The binder covers a mostly helical surface of large ribosomal subunit protein uL22 from a candidate division TA06 bacterium. Lysines and an arginine line one end of this patch, and methionines, phenylalanines and small polar side chains make up much of the rest.

Target sequence: MVTMSEKRTAKAMTKNAKLSAKKGKRIASMIRGMDAFTAINTLKFMKNAGSEYIRKTIESAVSNLSNLNDGHETDLKNVIVKDLIVQQGPTIKRLRPGPMGRASIIRKRKGHIKVTVEEIIEGG

The starting design, a 64-residue minibinder with two helices joined by a loop: SEIEEKIKFYKEMKPLVVKRYEQIMKEEEEEEEDLKEFEQMFKNFVKNIEEGIEQLKKELEKEQ

Predicted starting complex, target first:
Amino acid sequence: MVTMSEKRTAKAMTKNAKLSAKKGKRIASMIRGMDAFTAINTLKFMKNAGSEYIRKTIESAVSNLSNLNDGHETDLKNVIVKDLIVQQGPTIKRLRPGPMGRASIIRKRKGHIKVTVEEIIEGG
Amino acid sequence: SEIEEKIKFYKEMKPLVVKRYEQIMKEEEEEEEDLKEFEQMFKNFVKNIEEGIEQLKKELEKEQ
């Protein structure tokens, strides 16, 4: 028998995801505060590479939370996405010469995804 | 049944997500290219969850 005495939190991060910070911040504002079950399903239905990076980061945070519970099963409906932050990562500028003596600049934007989840334990 | 519980959950989830989307769009005052992309992602969400619900309904009929 395992006694849960307090709220537990866990974190996960994905660095250099192929996700612009601006797009990621909008997804984050929609997801933040949801229970993890709702959050994961919402991101699945978006069927978008950026949302998949966020979903996998949430799943990693939940897995870290389960490890804190000594392997006891964590109910996703009792876990809240307490914080979800997307920050701009490095932008790599590449110069690509073009025909006709023209050159263009290619910007490769990346984002960092930071998730904090919290287990909800109702003491009454 | 388990299928019925999933259908109920998705039906309840959809309007909650729609409400949050509408709140975000109300607070956005600029028309930008990436805002159009976010709108398209949300339209895809609505389409995909509706298709998921319909697929679960077909599975339920098959089990009955």

All the structures and binding outcomes here are computed, and none has been measured. Each step makes its swaps in the binder, starting from the best design so far, and is judged against that design.

## Step 1

How does Ile24Glu+Phe45Arg+Ile49Met fare against the starting design?

Prediction: It fares far worse.

Binder Ile24 originally rests on target Ser29 and Met30, while binder Phe45 and Ile49 meet the target's own Phe45. The variant cannot be placed reliably, plausibly because two charges now occupy hydrophobic contact sites.

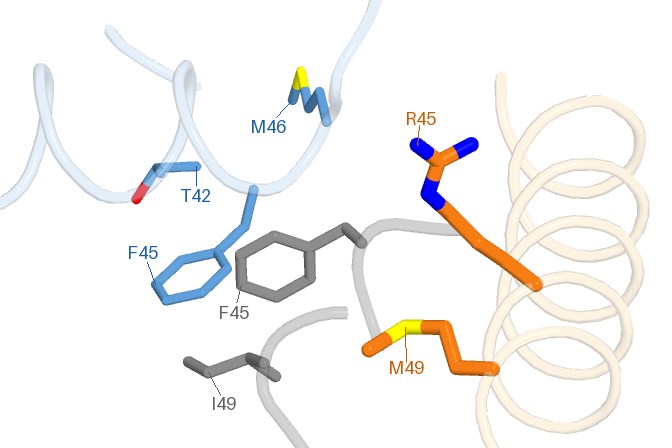
Phe45Arg+Ile49Met on the earlier pose, with old side chains gray, new ones orange, and target Thr42, Phe45 and Met46 blue. Here and below, any dashes link polar atoms that lie close in one sampled model; the discussion ignores those that don't recur across predictions.

## Step 2

Would Phe9Met+Met13Val+Asp34Pro give you a better binder?

Prediction: No, a worse binder.

In the first helix, positions 9 and 13 both lose target Asn41, as does binder Tyr10's hydrogen bond, and the shorter Val13 no longer reaches target Phe45. In the second, Pro34 gives up a salt bridge to target Lys22 and a backbone hydrogen bond to Arg26. Any of these losses could matter.

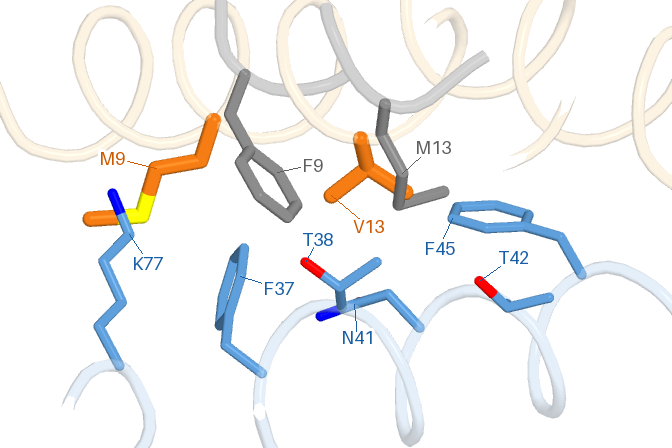
Phe9Met+Met13Val beside target Phe37, Thr38, Asn41 and Phe45.

## Step 3

Suppose you swap in Glu27Gly+Glu39Lys+Met41Leu. Is that an upgrade for binding?

Prediction: Yes, an upgrade.

Binder positions 27 and 39 make no lasting target contact, and Leu41 in the second helix touches target Lys23, Ile27 and Asn48 just as methionine does. Binder Asp34 even loses its salt bridge, so the contacts do not explain the gain. All three swaps carry forward.

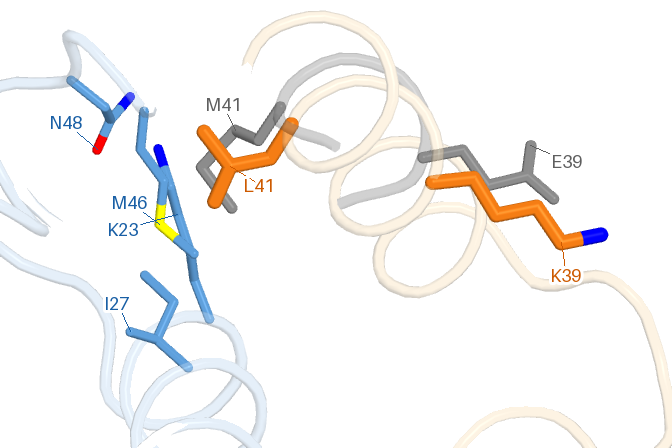
Glu39Lys+Met41Leu with target Lys23, Ile27, Met46 and Asn48.

## Step 4

Is Tyr10Phe+Tyr21Phe+Leu35Phe an upgrade over the best design so far?

Prediction: No, it's a sideways move.

On the first helix, Phe10 adds target Phe37 and Asn41 to its contacts, and Phe21 adds Met46. On the second, Phe35 only grazes target Arg26, which leucine lies against. Gains and losses may cancel, and the swaps are dropped.

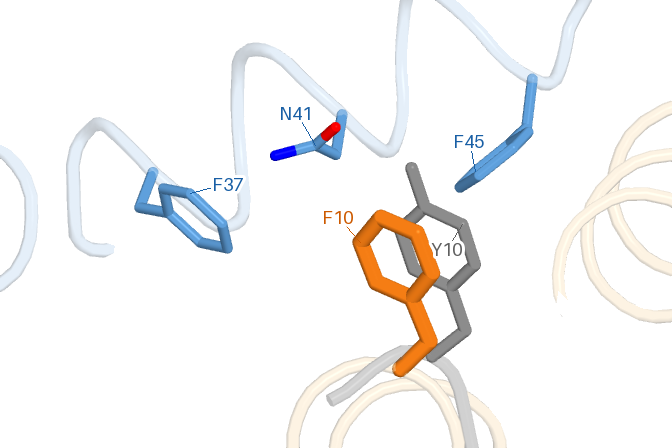
Tyr10Phe beside target Phe37, Asn41 and Phe45.

## Step 5

In which direction does Glu28Asp+Asp34Ala+Glu37Lys push binding?

Prediction: Nowhere much; it stays put.

Loop residue Asp28 keeps the salt bridge to target Arg26, and Ala34 still touches target Lys22. Reversing the charge at binder position 37 removes a salt bridge to target Lys23, which suggests that this pairing is dispensable. The step 3 design stays.

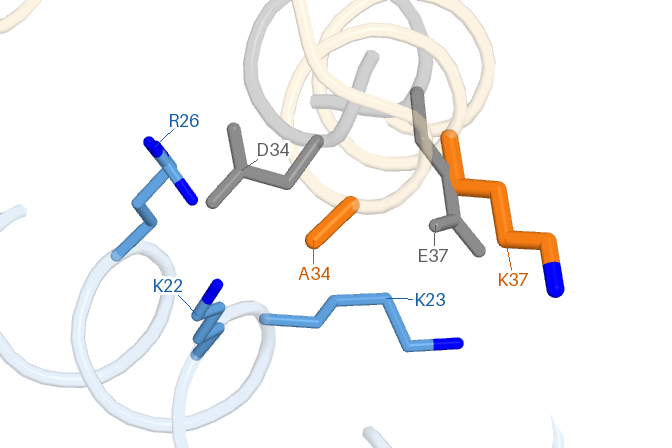
Asp34Ala+Glu37Lys near target Lys22, Lys23 and Arg26.

## Step 6

How does Glu2Ala+Lys36Arg+Phe45Tyr fare against the best design so far?

Prediction: It fares better.

Binder Tyr45 keeps the old ring's contacts with target Thr42 and Phe45 and adds Met46. Binder positions 2 and 36 have no persistent target partner. The added contact might help, but no swap is tested alone. All three carry forward.

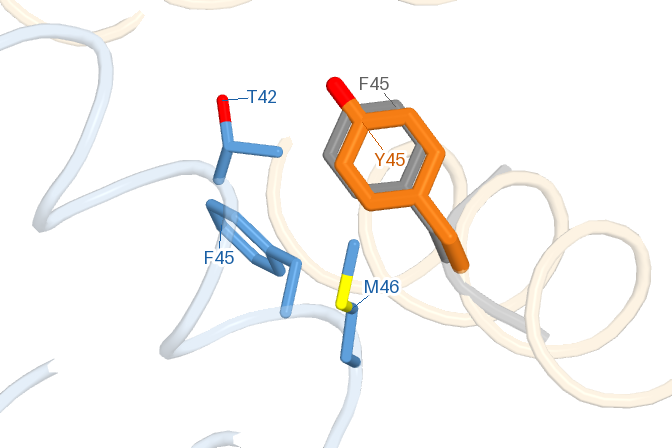
Phe45Tyr beside target Thr42, Phe45 and Met46.

## Step 7

Would Val18Ile+Leu41Met+Tyr45Phe give you a better binder?

Prediction: No, a roughly equivalent one.

Binder position 18 stays off the interface, and the restored Met41 and Phe45 keep their predecessors' partners, including target Met46. The tyrosine hydroxyl therefore seems unnecessary, leaving the previous gain unexplained. The step 6 design stays.

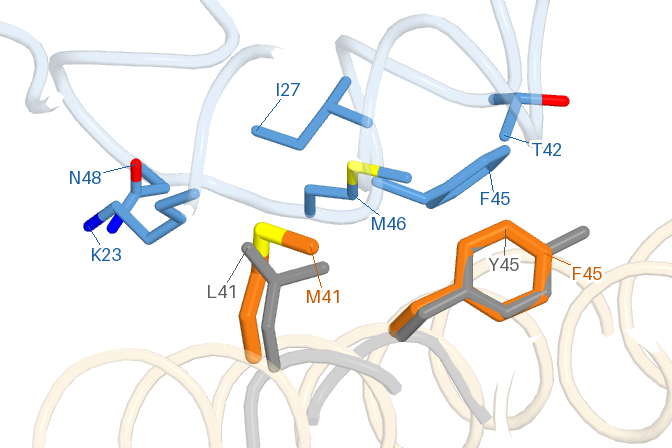
Leu41Met+Tyr45Phe with target Ile27, Thr42, Phe45, Met46 and Asn48.

## Step 8

Suppose you swap in Leu16Glu+Asp34Ser+Asn48Asp. Is that an upgrade for binding?

Prediction: No, a downgrade.

Binder Asn48, in the second helix, hydrogen-bonds to the backbone of target Phe45 and lies against Phe45 and Lys47. Aspartate lacks the amide donor and only brushes them, a likely cause of the decline. Binder Glu16 also loses a faint contact with target Thr38, and new hydrogen bonds from Ser34 to target Arg26 do not rescue the variant.

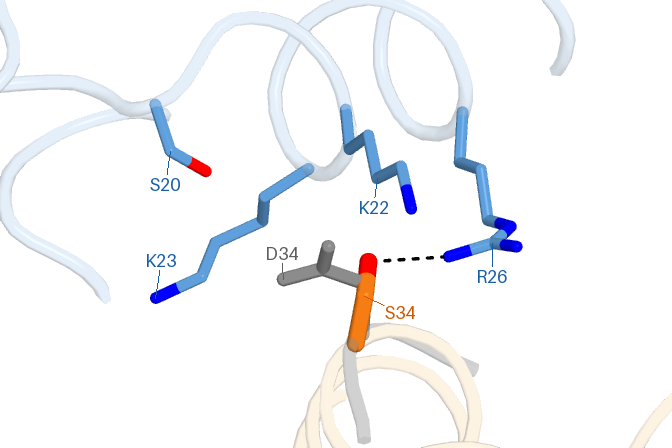
Asp34Ser near target Ser20, Lys22, Lys23 and Arg26.

## Step 9

Is Met13Tyr+Arg20Met+Asp34Ser an upgrade over the best design so far?

Prediction: No, it's a large downgrade.

Binder Arg20, in the first helix, donates hydrogen bonds to the backbone of target Met30 and Arg32, which a methionine side chain cannot do. Tyrosine may also fit poorly where flexible Met13 nestles among target Thr38, Asn41, Thr42 and Phe45. No dependable complex emerges to check either idea.

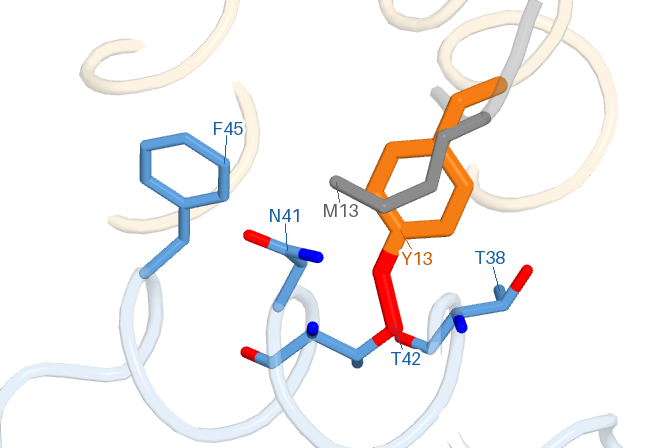
Met13Tyr with target Thr38, Asn41, Thr42 and Phe45.

## Step 10

In which direction does Phe9Leu+Arg20Asn+Asn48Phe push binding?

Prediction: Sharply downward.

Both binder side chains that hydrogen-bond to the target's backbone change, along with the ring resting on target Phe37, Thr38 and Asn41. The variant's placement is uncertain, but Asn20 is probably too short to reach, and Phe48 has no side-chain donor.

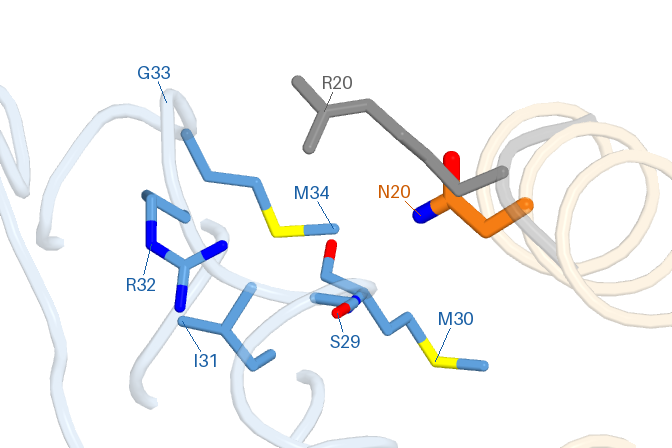
Arg20Asn on the earlier pose, beside target Met30, Arg32 and Met34.

## Step 11

How does Arg20Leu+Asp34Trp+Leu41Tyr fare against the best design so far?

Prediction: It fares far worse.

Leucine cannot supply binder Arg20's hydrogen bonds, and bulky rings replace Asp34, beside target Lys22, and Leu41, beside target Ile27, Met46 and Asn48. Lost bonding and crowding are both plausible, though the new contacts cannot be modelled with confidence.

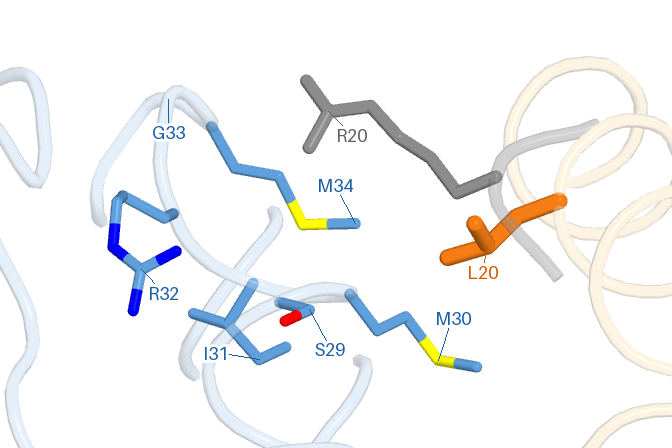
Arg20Leu on the earlier pose, beside target Met30, Arg32 and Met34.

## Step 12

Would Lys8Arg+Leu41Met+Lys62Arg give you a better binder?

Prediction: No, one that is about the same.

The arginines preserve charge at positions without stable target contacts. Binder Met41 keeps target Ile27 and Met46 while losing Asn48, so leucine and methionine again look interchangeable. The swaps are not kept.

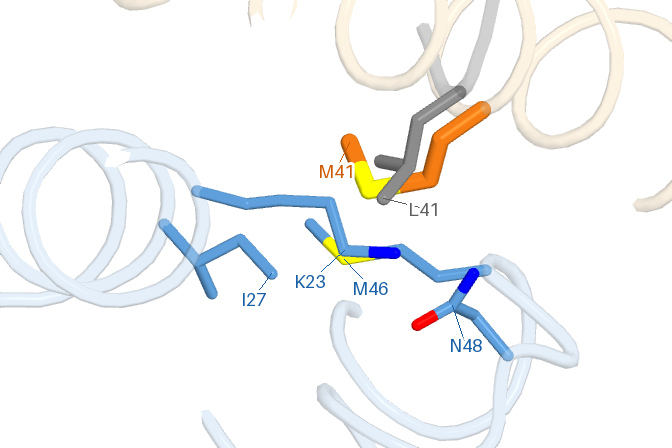
Leu41Met with target Lys23, Ile27, Met46 and Asn48.

## Step 13

Suppose you swap in Arg20Pro+Glu28Tyr+Ile49Arg. Is that an upgrade for binding?

Prediction: No, a steep downgrade.

Proline removes binder Arg20's hydrogen-bonding group and may kink the first helix. Tyr28 cannot form the loop's salt bridge to target Arg26, and Arg49 puts a charge where isoleucine meets target Phe45. Each could contribute, and no convincing bound arrangement is found.

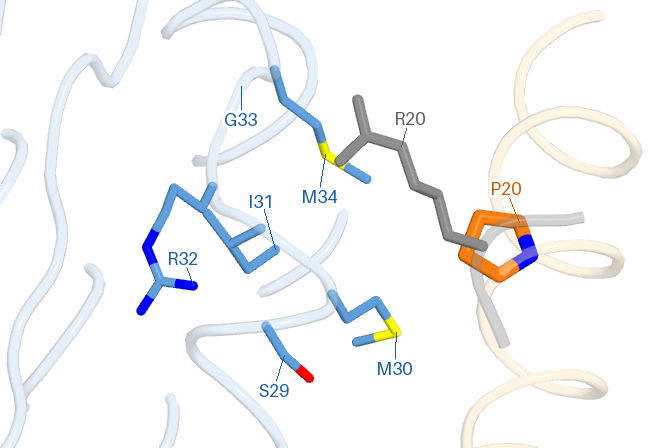
Arg20Pro with target Met30, Arg32 and Met34.

## Step 14

Is Asp34Tyr+Tyr45Asn+Asn48Phe an upgrade over the best design so far?

Prediction: No, it's a major downgrade.

The second helix loses both the ring covering target Thr42, Phe45 and Met46 and the amide bonded to the target's backbone, while gaining bulk near target Lys22. Its new position is unclear, but a loosened hold around target Phe45 is a reasonable explanation.

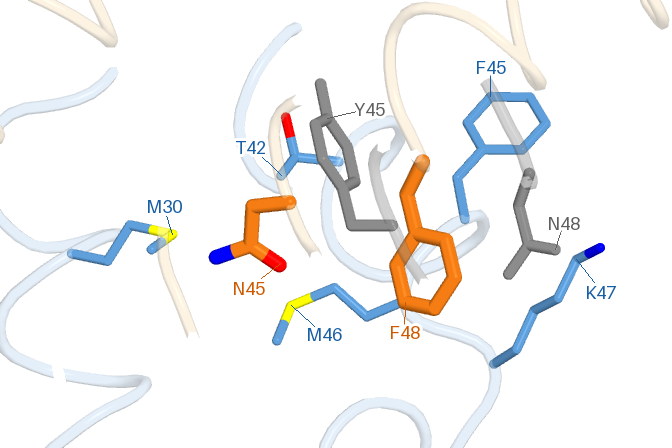
Tyr45Asn+Asn48Phe with target Thr42, Phe45, Met46 and Lys47.

## Step 15

In which direction does Ile24Leu+Phe38Met+Ile49Gly push binding?

Prediction: A long way downward.

Binder Phe38 spans target Arg26, Ile27 and Met30, and methionine may not replace its broad face. Gly49 leaves no side chain for target Phe45 and may weaken the second helix, while Leu24 changes the branching beside target Met30. Without a trustworthy complex, these remain inferences.

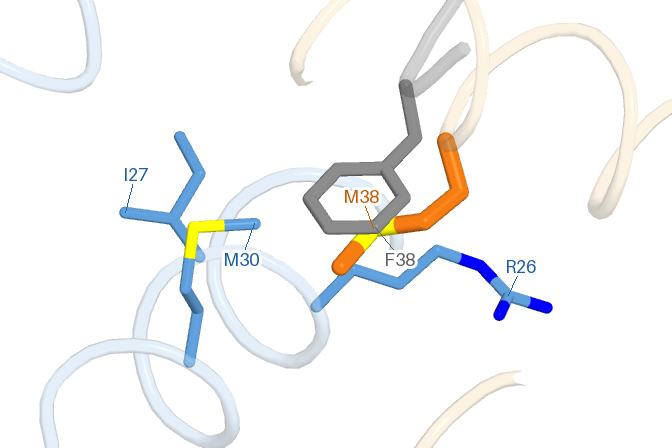
Phe38Met with target Arg26, Ile27 and Met30.

## Step 16

How does Phe9Trp+Ile24Leu+Asp34Leu fare against the best design so far?

Prediction: It fares far worse.

Binder Trp9 keeps target Phe37 but trades Thr38 and Asn41 for Lys77. Leu24 loses target Ser29, and Leu34 moves from target Lys22 to Lys23 and Arg26. The unchanged binder residues Val17 and Tyr21 lose contacts too, and the loop's salt bridges rearrange, suggesting that the whole binder shifts into a poorer fit.

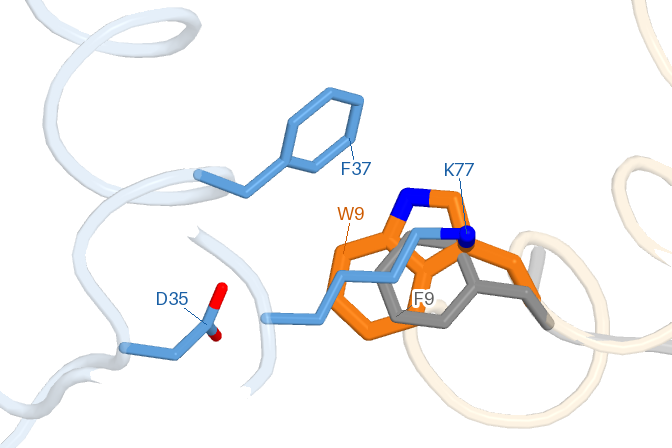
Phe9Trp near target Asp35, Phe37 and Lys77, with the old binder laid onto the new pose.

## What the target wants

The best design overall comes from step 6. It carries Glu2Ala+Glu27Gly+Lys36Arg+Glu39Lys+Met41Leu+Phe45Tyr and is predicted to bind better than the start, through a confidently modelled interface.

Final sequence: SAIEEKIKFYKEMKPLVVKRYEQIMKGEEEEEEDLREFKQLFKNYVKNIEEGIEQLKKELEKEQ

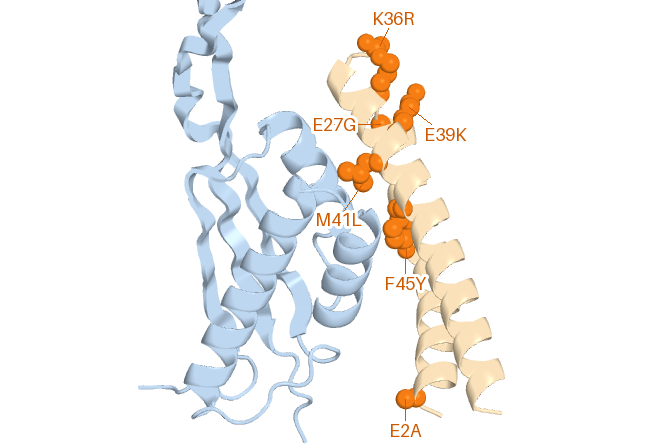
The final complex, with the target pale blue, the binder pale orange and side chains that differ from the start as orange spheres.

The predictions favor a hydrophobic face spread over both binder helices. Phe9, Met13 and Val17 cover the target helix around Thr38 and Thr42, while Tyr21, Ile24 and Phe38 gather around target Met30. Target Phe45 is met by Ile49 and by rings at binder positions 10 and 45, where either phenylalanine or tyrosine appears to serve. Binder position 41 accepts leucine or methionine.

They also favor keeping binder Arg20 and Asn48 as hydrogen-bond donors to the target's backbone. Every variant lacking Arg20 is predicted to be far worse, although each carries other swaps. Acidic loop residues pair with target Arg26, and this charged edge looks more forgiving, tolerating Asp28, Ala34 and Lys37 together in the binder.

Because the swaps come in groups, the warnings are tentative. The predictions argue against putting charges into the hydrophobic face, removing the donors that reach the target's backbone, resizing the side chains at positions 9, 13 and 38, or replacing helical contact residues with proline or glycine.